The target is arogenate dehydrogenase from Cyanophyceae.

Target sequence: MKIGIVGLGLIGGSLAIDWHPHHRIIGVSRSAETIRQALEAGIIEDGGASLALLSGCEVIFICTPIDHVLSAIEALAAVVPTGTVLSDVASVKGAIVPAAEALWPTFVGGHPMAGSAAQGLAAAQARLFVGRPYVFTPTAATPKAALEVVAGLVGQLGARIYYCAAAEHDRAVARISHLPVFVSAALLANLEASGDALAAELASSGFFDTSRVGGGNPQLGTAMAAWNREALLAELHRYREQLAFFEQQIALGEWQALEQSLQRCQQVRRQIFAPPPATGDSG

Starting minibinder: MSLKFSDMTDEELRDFARFLAELYLKDPENFHMPGVDPRDGEEKMKKSPLPKLAKYFREALKELKEEQQ

Predicted starting complex, target first:
């Protein structure tokens, strides 16, 4: 299959690496150096800065930053044939999917749950998606053949494919991905605002681990808030309620109740990250 | 606005559920839809945010298996 990739960073480059043995990959990037490196690595057969290079592709994955996805679709609409399948990889679906479908009817919203702070083609790696969730957010308007094409390609990556509505996706990722960025950043902001040089000197592995994602790419965190604003605000409010609950238990000296609350948190974490049970086929 | 499956009409949900069931039968290893997928177990099904879609998916899956026999 002839596959176009717009943006050859961590995600787009990793798609190119995994697909190039069995597919013809055409890459588009604004970086001539990135194109040169991808050509030298043999993961694309052709590439450049012009989206017109993608006019012969059967499917195109838009792996740009989220704030460029819709403009990329508009530009592609001018240069690719009607019926070309487009999919994105952005971390927010609700603000993308309806607008993308209005611009291009054969669009399928997607989001690989590959987590890394690393950027650029140098961070791309083989088998990035193996065993990781890859979410598709089809609508009633999504053409069946288009979804089959992208699901087939993603299945070749060894990903675990999930289907949900865009609103359900955005609520879930606000909860498990976006909220943690801002909670983590708030740990850093709180320490800075205190001016406590002793606390800064004593910071150790616990603070290092919990502040990691809050110290990540500010443009990415800002985009999460801007593109998933309503869902993230709701989760921030819910999180503050949980903090208020712990604060009240501490203030009242309810040590047994506090321990039970923390034991429940321990159980929840174990459940989320437990290995899946051996498959019992219910079919 | 097509942000939620619950905004679909019953006819749209039945057609969509049949399509999802076809995807499932083609490659069950690569189909995951919590609260809809019958392999998730009773607890997840009771908590399904999409009870109509789950029902129509199971009906469509049964119909498709019968058509293949």
């Amino acid at each position: 299959m002839k596959i176009g990739i717009v943006g050859l960073g961590l995600i787009g480059g990793s798609l190119a690496i995994d697909w190039h043995p069995h597919h013809r990959i055409i890459g588009v990037s604004r970086s001539a150096e990135t194109i040169r490196q991808a050509l030298e690595a043999g993961i694309i057969e052709d590439g450049g800065a012009s989206l017109a290079l993608l006019s012969g592709c059967e499917v195109i994955f838009i792996c740009t930053p989220i704030d460029h996805v819709l403009s990329a679709i508009e530009a592609l609409a001018a240069v690719v044939p009607t019926g070309t399948v487009l999919s994105d990889v952005a971390s927010v679906k609700g603000a993308i999917v309806p607008a993308a479908e209005a611009l291009w009817p054969t669009f399928v919203g997607g989001h690989p749950m590959a987590g890394s702070a690393a950027q650029g083609l140098a961070a791309a790696q083989a088998r990035l998606f193996v065993g990781r969730p890859y979410v598709f957010t089809p609508t009633a308007a999504t053409p069946k053949a288009a979804l089959e094409v992208v699901a087939g390609l993603v299945g070749q990556l060894g990903a675990r494919i999930y289907y949900c509505a865009a609103a359900e996706h955005d609520r879930a990722v606000a909860r498990i991905s976006h909220l943690p960025v801002f909670v983590s950043a708030a740990l850093l902001a709180n320490l800075e605002a205190s001016g406590d040089a002793l606390a800064a000197e004593l910071a150790s592995s616990g603070f290092f681990d919990t502040s990691r994602v809050g110290g990540g790419n500010p443009q990415l965190g800002t985009a999460m808030a801007a593109w998933n604003r309503e869902a993230l605000l709701a989760e921030l409010h819910r999180y503050r309620e949980q903090l208020a609950f712990f604060e009240q238990q501490i203030a009242l000296g309810e040590w047994q109740a506090l321990e039970q609350s923390l034991q429940r948190c321990q159980q929840v974490r174990r459940q989320i990250f437990a290995p899946p049970p051996a498959t019992g086929d219910s079919g | 606005m097509s942000l939620k499956f619950s905004d679909m009409t019953d006819e749209e949900l039945r057609d969509f559920a049949r399509f999802l069931a076809e995807l499932y039968l083609k490659d069950p290893e690569n189909f995951h839809m919590p609260g809809v997928d019958p392999r998730d177990g009773e607890e997840k099904m009771k908590k399904s945010p999409l009870p109509k879609l789950a029902k129509y998916f199971r009906e469509a899956l049964k119909e498709l298996k019968e058509e293949q026999q």

Every structure and binding outcome here was computed, and none was measured.

The first trial put asparagine in place of the binder's Leu50, and predicted association was strongly favored over that of the starting design. The leucine, in a loop, had made no steady contact with the target. Asn50 hydrogen-bonded to the target's Glu168, and its neighbor Pro49 came to rest against the same residue. An amide can donate a hydrogen bond to a carboxylate, which probably explains the gain. This became the working design.

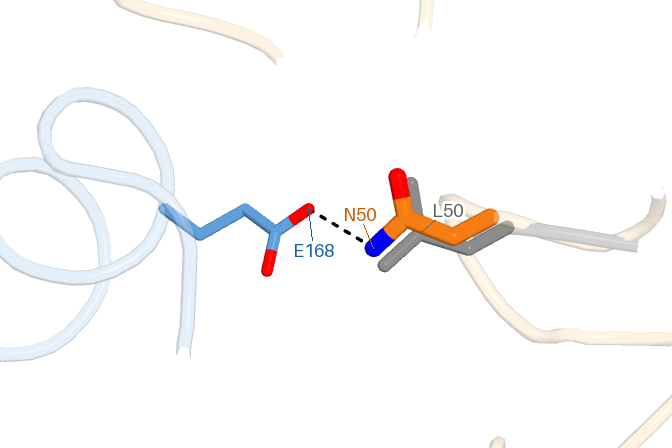
Asparagine in place of Leu50 near target Glu168, with the old side chain gray, the new one orange and target residues blue. In every panel, a dashed line is a polar contact in that particular model; the text counts only contacts that most of the models share.

Trial 2 combined isoleucine in place of Leu3 with leucine in place of His32, both in binder loops, and the predicted effect on binding was unfavorable. Ile3 kept the contacts with target Gly94 and Pro98 and added packing against Ala166 and Ala167. Leu32 retained the backbone hydrogen bonds to the target strand at Ile161 and Tyr163 but stopped packing against Ile161. Binder residues Met8, Asp15 and Phe19 also lost contacts. Neither substitution could be blamed individually.

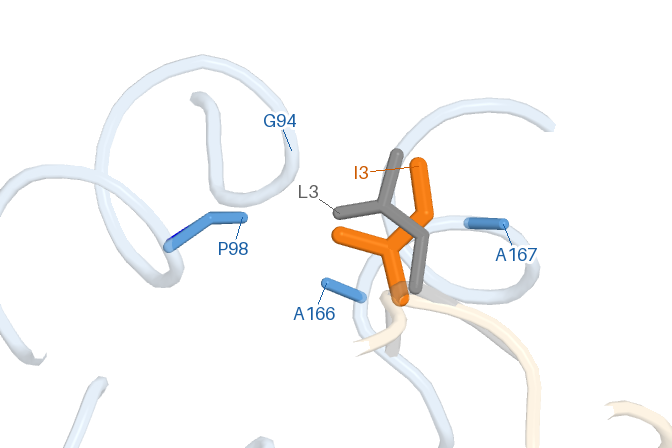
Isoleucine in place of Leu3, with target Gly94, Pro98, Ala166 and Ala167.

Trial 3 used phenylalanine in place of Lys4 and glutamate in place of Phe19. In the modelled complex, this variant bound less favorably than the working design. Phe4 touched target Ala167, as the lysine had. Phe19, in the binder's first helix, had covered Lys144, Leu147 and Glu148 on a target helix, whereas Glu19 reached only Lys144. The salt bridge to that lysine passed from binder Asp15 to Glu22. A carboxylate may suit the surroundings of Leu147 and Glu148 poorly, although the paired substitutions left that uncertain.

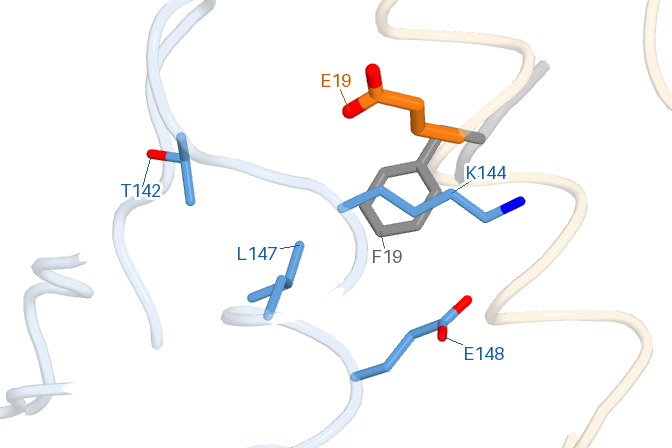
Glutamate in place of Phe19, with target Thr142, Lys144, Leu147 and Glu148.

With proline in place of Met33, trial 4 gave a binder predicted to be far looser than the working design. The methionine had packed against target Tyr163, and the variant could not be placed on the target with confidence. Proline lacks methionine's reach and restricts the backbone, so it may have disrupted both that packing and the loop around it.

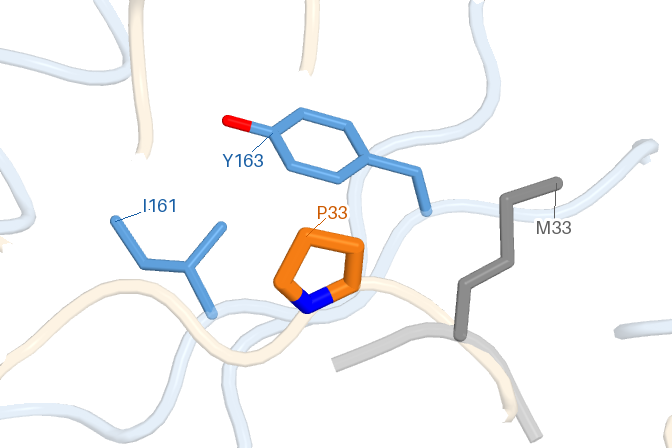
Proline in place of Met33, with target Ile161 and Tyr163.

The binder in trial 5 carried leucine in place of Asn30 and was predicted to underperform the working design. Asn30, in the same loop, had hydrogen-bonded to the target backbone at Ala159 and Ile161 and packed against Ile161. Leucine's side chain cannot form such bonds, and it leaned on Gly155 instead. New contacts from binder Met1 and His32 apparently did not compensate.

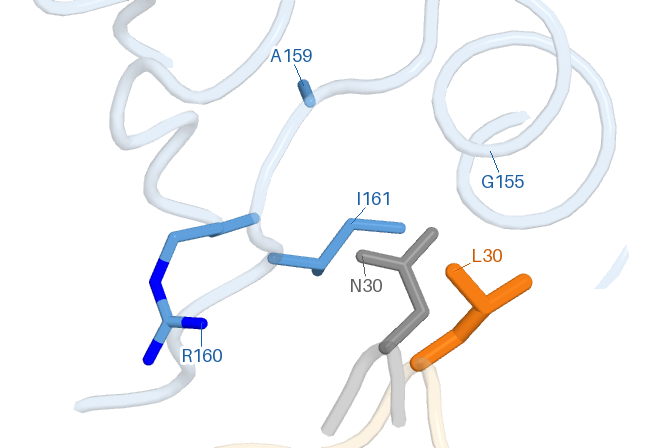
Leucine in place of Asn30, with target Gly155, Ala159, Arg160 and Ile161.

For trial 6, with tryptophan in place of Phe5 and glutamine in place of Phe31, predicted association was strongly disfavored relative to the working design. These two loop phenylalanines had lain against the target, Phe5 on Cys164 and Ala165 and Phe31 on Tyr163. With both replaced, no reliable binding arrangement emerged.

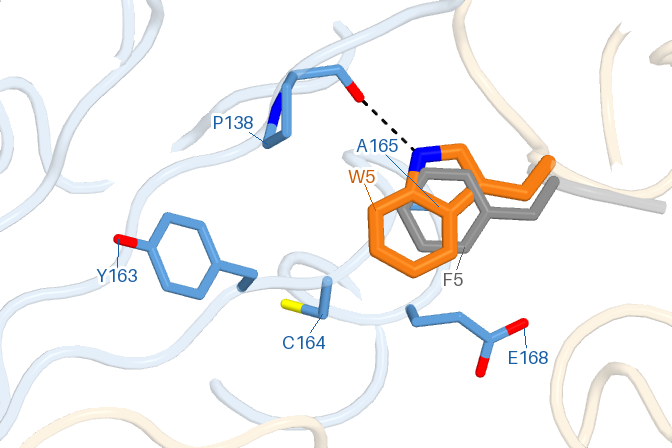
Tryptophan in place of Phe5, with target Pro138, Tyr163, Cys164, Ala165 and Glu168.

Trial 7 tested tryptophan in place of Phe5 alone, and its predicted effect was about neutral. The larger ring kept the old contacts, reached target Pro138 and Tyr163, and hydrogen-bonded to the Pro138 backbone, while binder Met8 lost touch with Thr139. The working design stayed unchanged. Since tryptophan was tolerated, the previous result pointed toward Gln31, perhaps through the loss of aromatic packing on Tyr163.

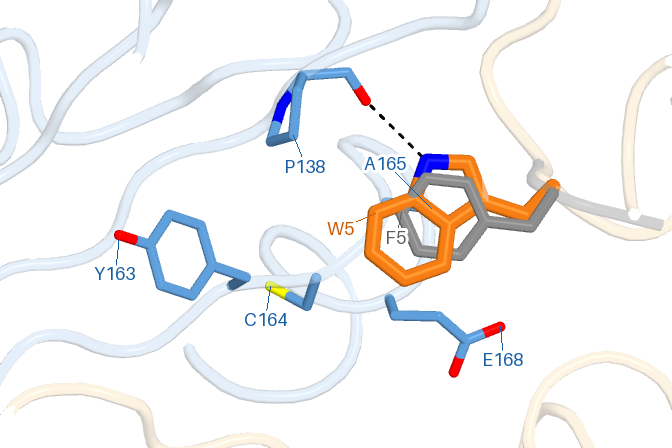
Tryptophan in place of Phe5 as a single substitution, with target Pro138, Tyr163, Cys164, Ala165 and Glu168.

Trial 8 paired arginine in place of Asn30 with isoleucine in place of His32. The variant was modelled as binding far less favorably than the working design, and its position on the target was uncertain. Both original residues had held the target strand around Ile161. A long, charged arginine and a beta-branched isoleucine could each disturb that fit, but their effects were not separated.

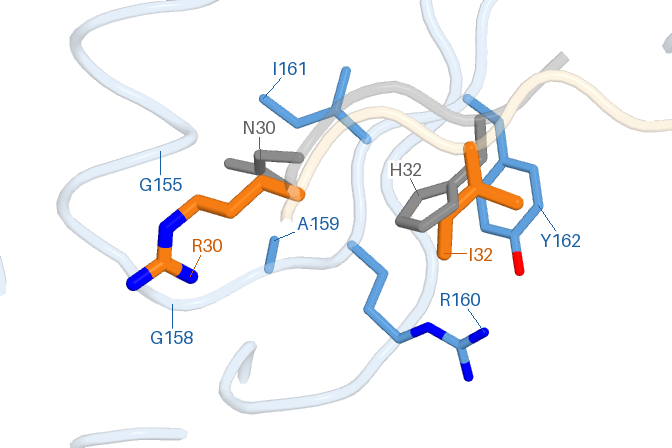
Arginine in place of Asn30 and isoleucine in place of His32, with target Gly155 and Gly158 through Tyr162.

Trial 9 introduced phenylalanine in place of Leu3 and lysine in place of Arg39, leaving predicted affinity roughly level with the working design. Phe3 left target Gly94 and Pro98 for Thr139 and kept the backbone hydrogen bond to Ala167, though not the one to Ala166. Loop position 39 had no steady target contact with either residue. Binder Ser2 gained a contact with Ala167, while Pro49 lost its contact with Glu168. These exchanges seemed to cancel, and neither substitution was kept.

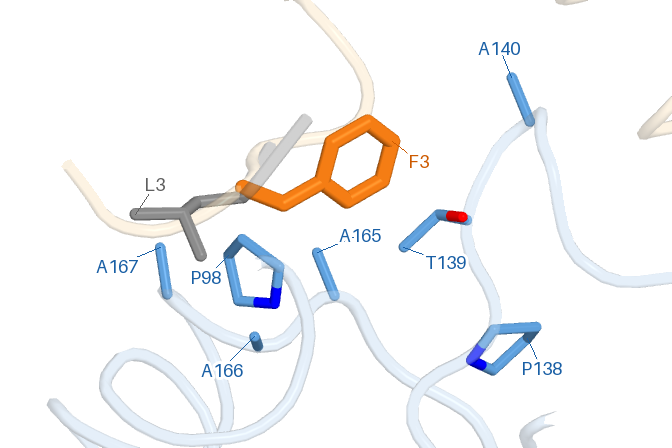
Phenylalanine in place of Leu3, with target Pro98, Pro138 through Ala140 and Ala165 through Ala167.

In trial 10, the binder carrying tyrosine in place of Asp15 was expected to bind more weakly than the working design. The helical aspartate had formed a salt bridge with target Lys144, which the uncharged tyrosine only grazed. Binder Glu22 took over that bridge, so the cost may have come instead from Met8 losing target Thr139 and Phe19 losing Glu148.

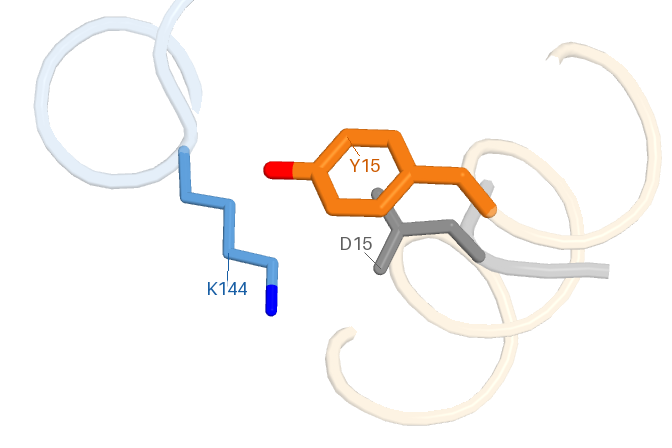
Tyrosine in place of Asp15, with target Lys144.

With serine in place of Met33 in trial 11, predicted association fell far below that of the working design. Serine hydrogen-bonded to the backbone of target Tyr163 but gave up methionine's packing against it. Binder Leu20 picked up a contact with Tyr163, and Phe19 lost Glu148. Taken with the proline result, this suggested that position 33 needs a long hydrophobic side chain more than an extra hydrogen bond.

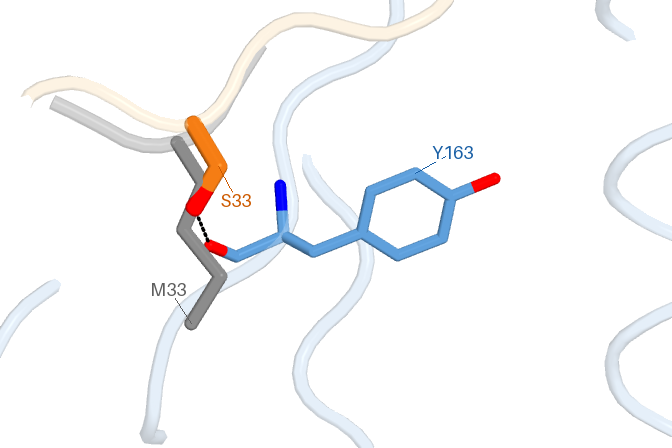
Serine in place of Met33, with target Tyr163.

Trial 12 put glycine in place of His32, with a strongly unfavorable predicted effect. The histidine had packed across target Arg160, Ile161 and Tyr162 while its backbone paired with that strand. The glycine variant had no dependable placement on the target. Glycine can still make backbone hydrogen bonds, so the likely problems were the missing side chain and a more flexible loop.

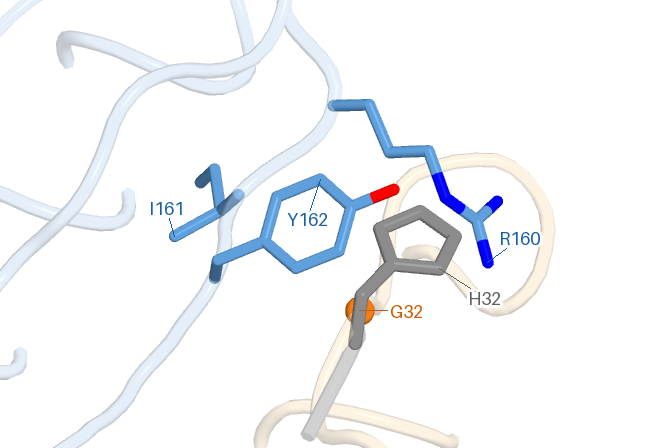
Glycine in place of His32, with target Arg160, Ile161 and Tyr162.

Trial 13 used leucine in place of Phe19, and in the modelled complex it bound about as favorably as the working design. Leucine kept target Lys144 and Leu147 but not Glu148. Binder Glu12 gained a contact with Ala140, and Glu22 replaced Asp15 in the salt bridge to Lys144. An aromatic ring seemed dispensable here, though the substitution was not carried forward.

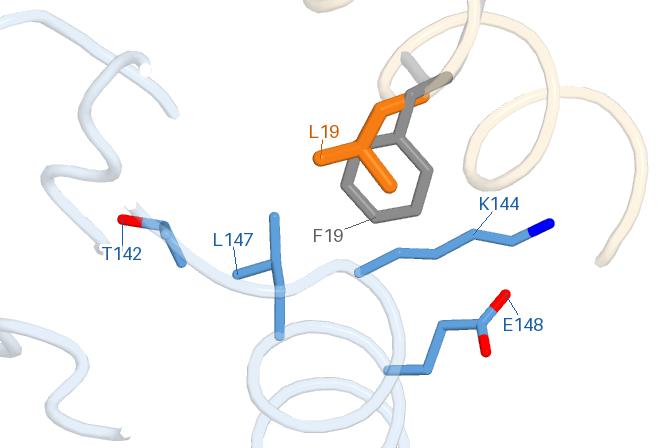
Leucine in place of Phe19, with target Thr142, Lys144, Leu147 and Glu148.

Glycine in place of Asn50, in trial 14, gave a binder predicted to be looser than the working design. The hydrogen bond to target Glu168 disappeared, and a new contact between binder Met1 and target Ala141 did not offset it. Neither leucine nor glycine engaged Glu168, supporting the idea that the amide itself mattered.

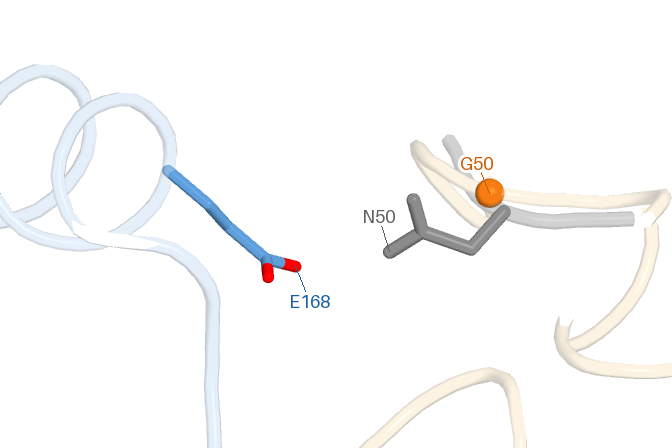
Glycine in place of Asn50, with target Glu168.

The binder in trial 15 carried isoleucine in place of Phe19 and was predicted to outperform the working design. Ile19 touched only target Lys144, giving up Leu147 and Glu148. As with leucine, binder Glu12 reached Ala140 and Glu22 took over the salt bridge, but this time Phe16 also packed against target Thr139. The helix may have settled better, although the contacts did not clearly explain isoleucine's advantage. This became the working design.

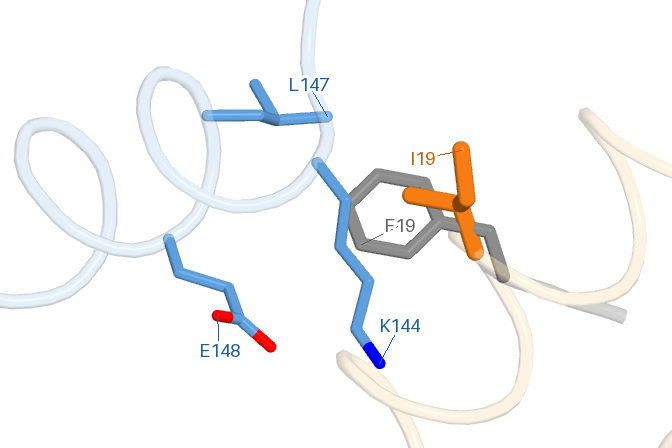
Isoleucine in place of Phe19, with target Lys144, Leu147 and Glu148.

For trial 16, with asparagine in place of Leu3 and tyrosine in place of Phe5, predicted association was favored over the working design. Asn3 preserved leucine's contacts, added packing on target Ala166 and Ala167, and hydrogen-bonded to the Gly94 backbone. Tyr5 stayed against Cys164 and Ala165, reached Pro138, and hydrogen-bonded to the backbone of all three. Satisfying these backbone groups without losing packing plausibly helped, though neither substitution could be credited alone. Both were kept.

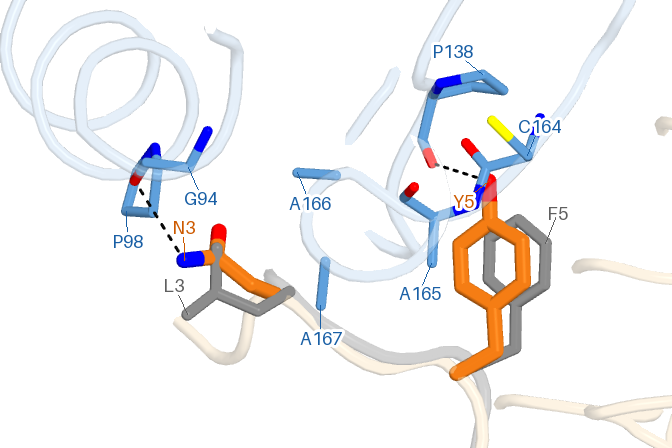
Asparagine in place of Leu3 and tyrosine in place of Phe5, with target Gly94, Pro98, Pro138 and Cys164 through Ala167.

That design was the best overall. It carried Asn3, Tyr5, Ile19 and Asn50, had a confidently modelled interface, and was predicted to bind far better than the start.

Final sequence: MSNKYSDMTDEELRDFARILAELYLKDPENFHMPGVDPRDGEEKMKKSPNPKLAKYFREALKELKEEQQ

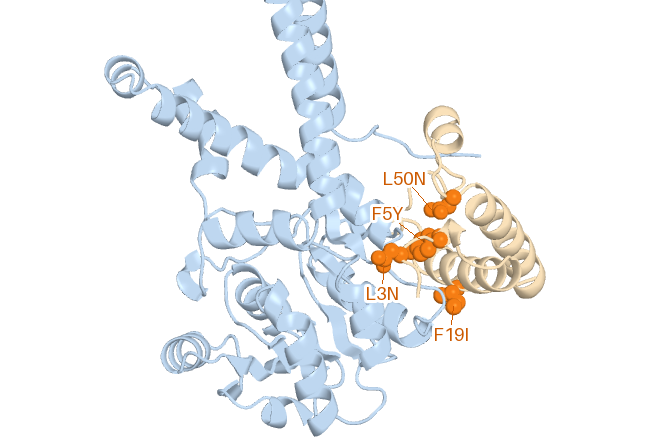
The final complex, with the target pale blue, the binder pale orange and side chains that differ from the start as orange spheres.

For this target, the predictions favor a binder loop fitted closely to the strand from Arg160 to Tyr163. That means Asn30 for backbone hydrogen bonds, His32 lying across the strand, and hydrophobic bulk against Tyr163 from Met33 and probably Phe31. They also favor an amide at binder position 50 for target Glu168, and Asn3 together with Tyr5 to combine packing with hydrogen bonds to the target backbone. On the binder's first helix, they prefer isoleucine at position 19 and an acidic partner for target Lys144. They disfavor tyrosine at 15, leucine at 30, glycine at 32 or 50, and proline or serine at 33. Above all, they argue against disturbing binder residues 30 to 33, since every trial that changed one of them lowered predicted binding.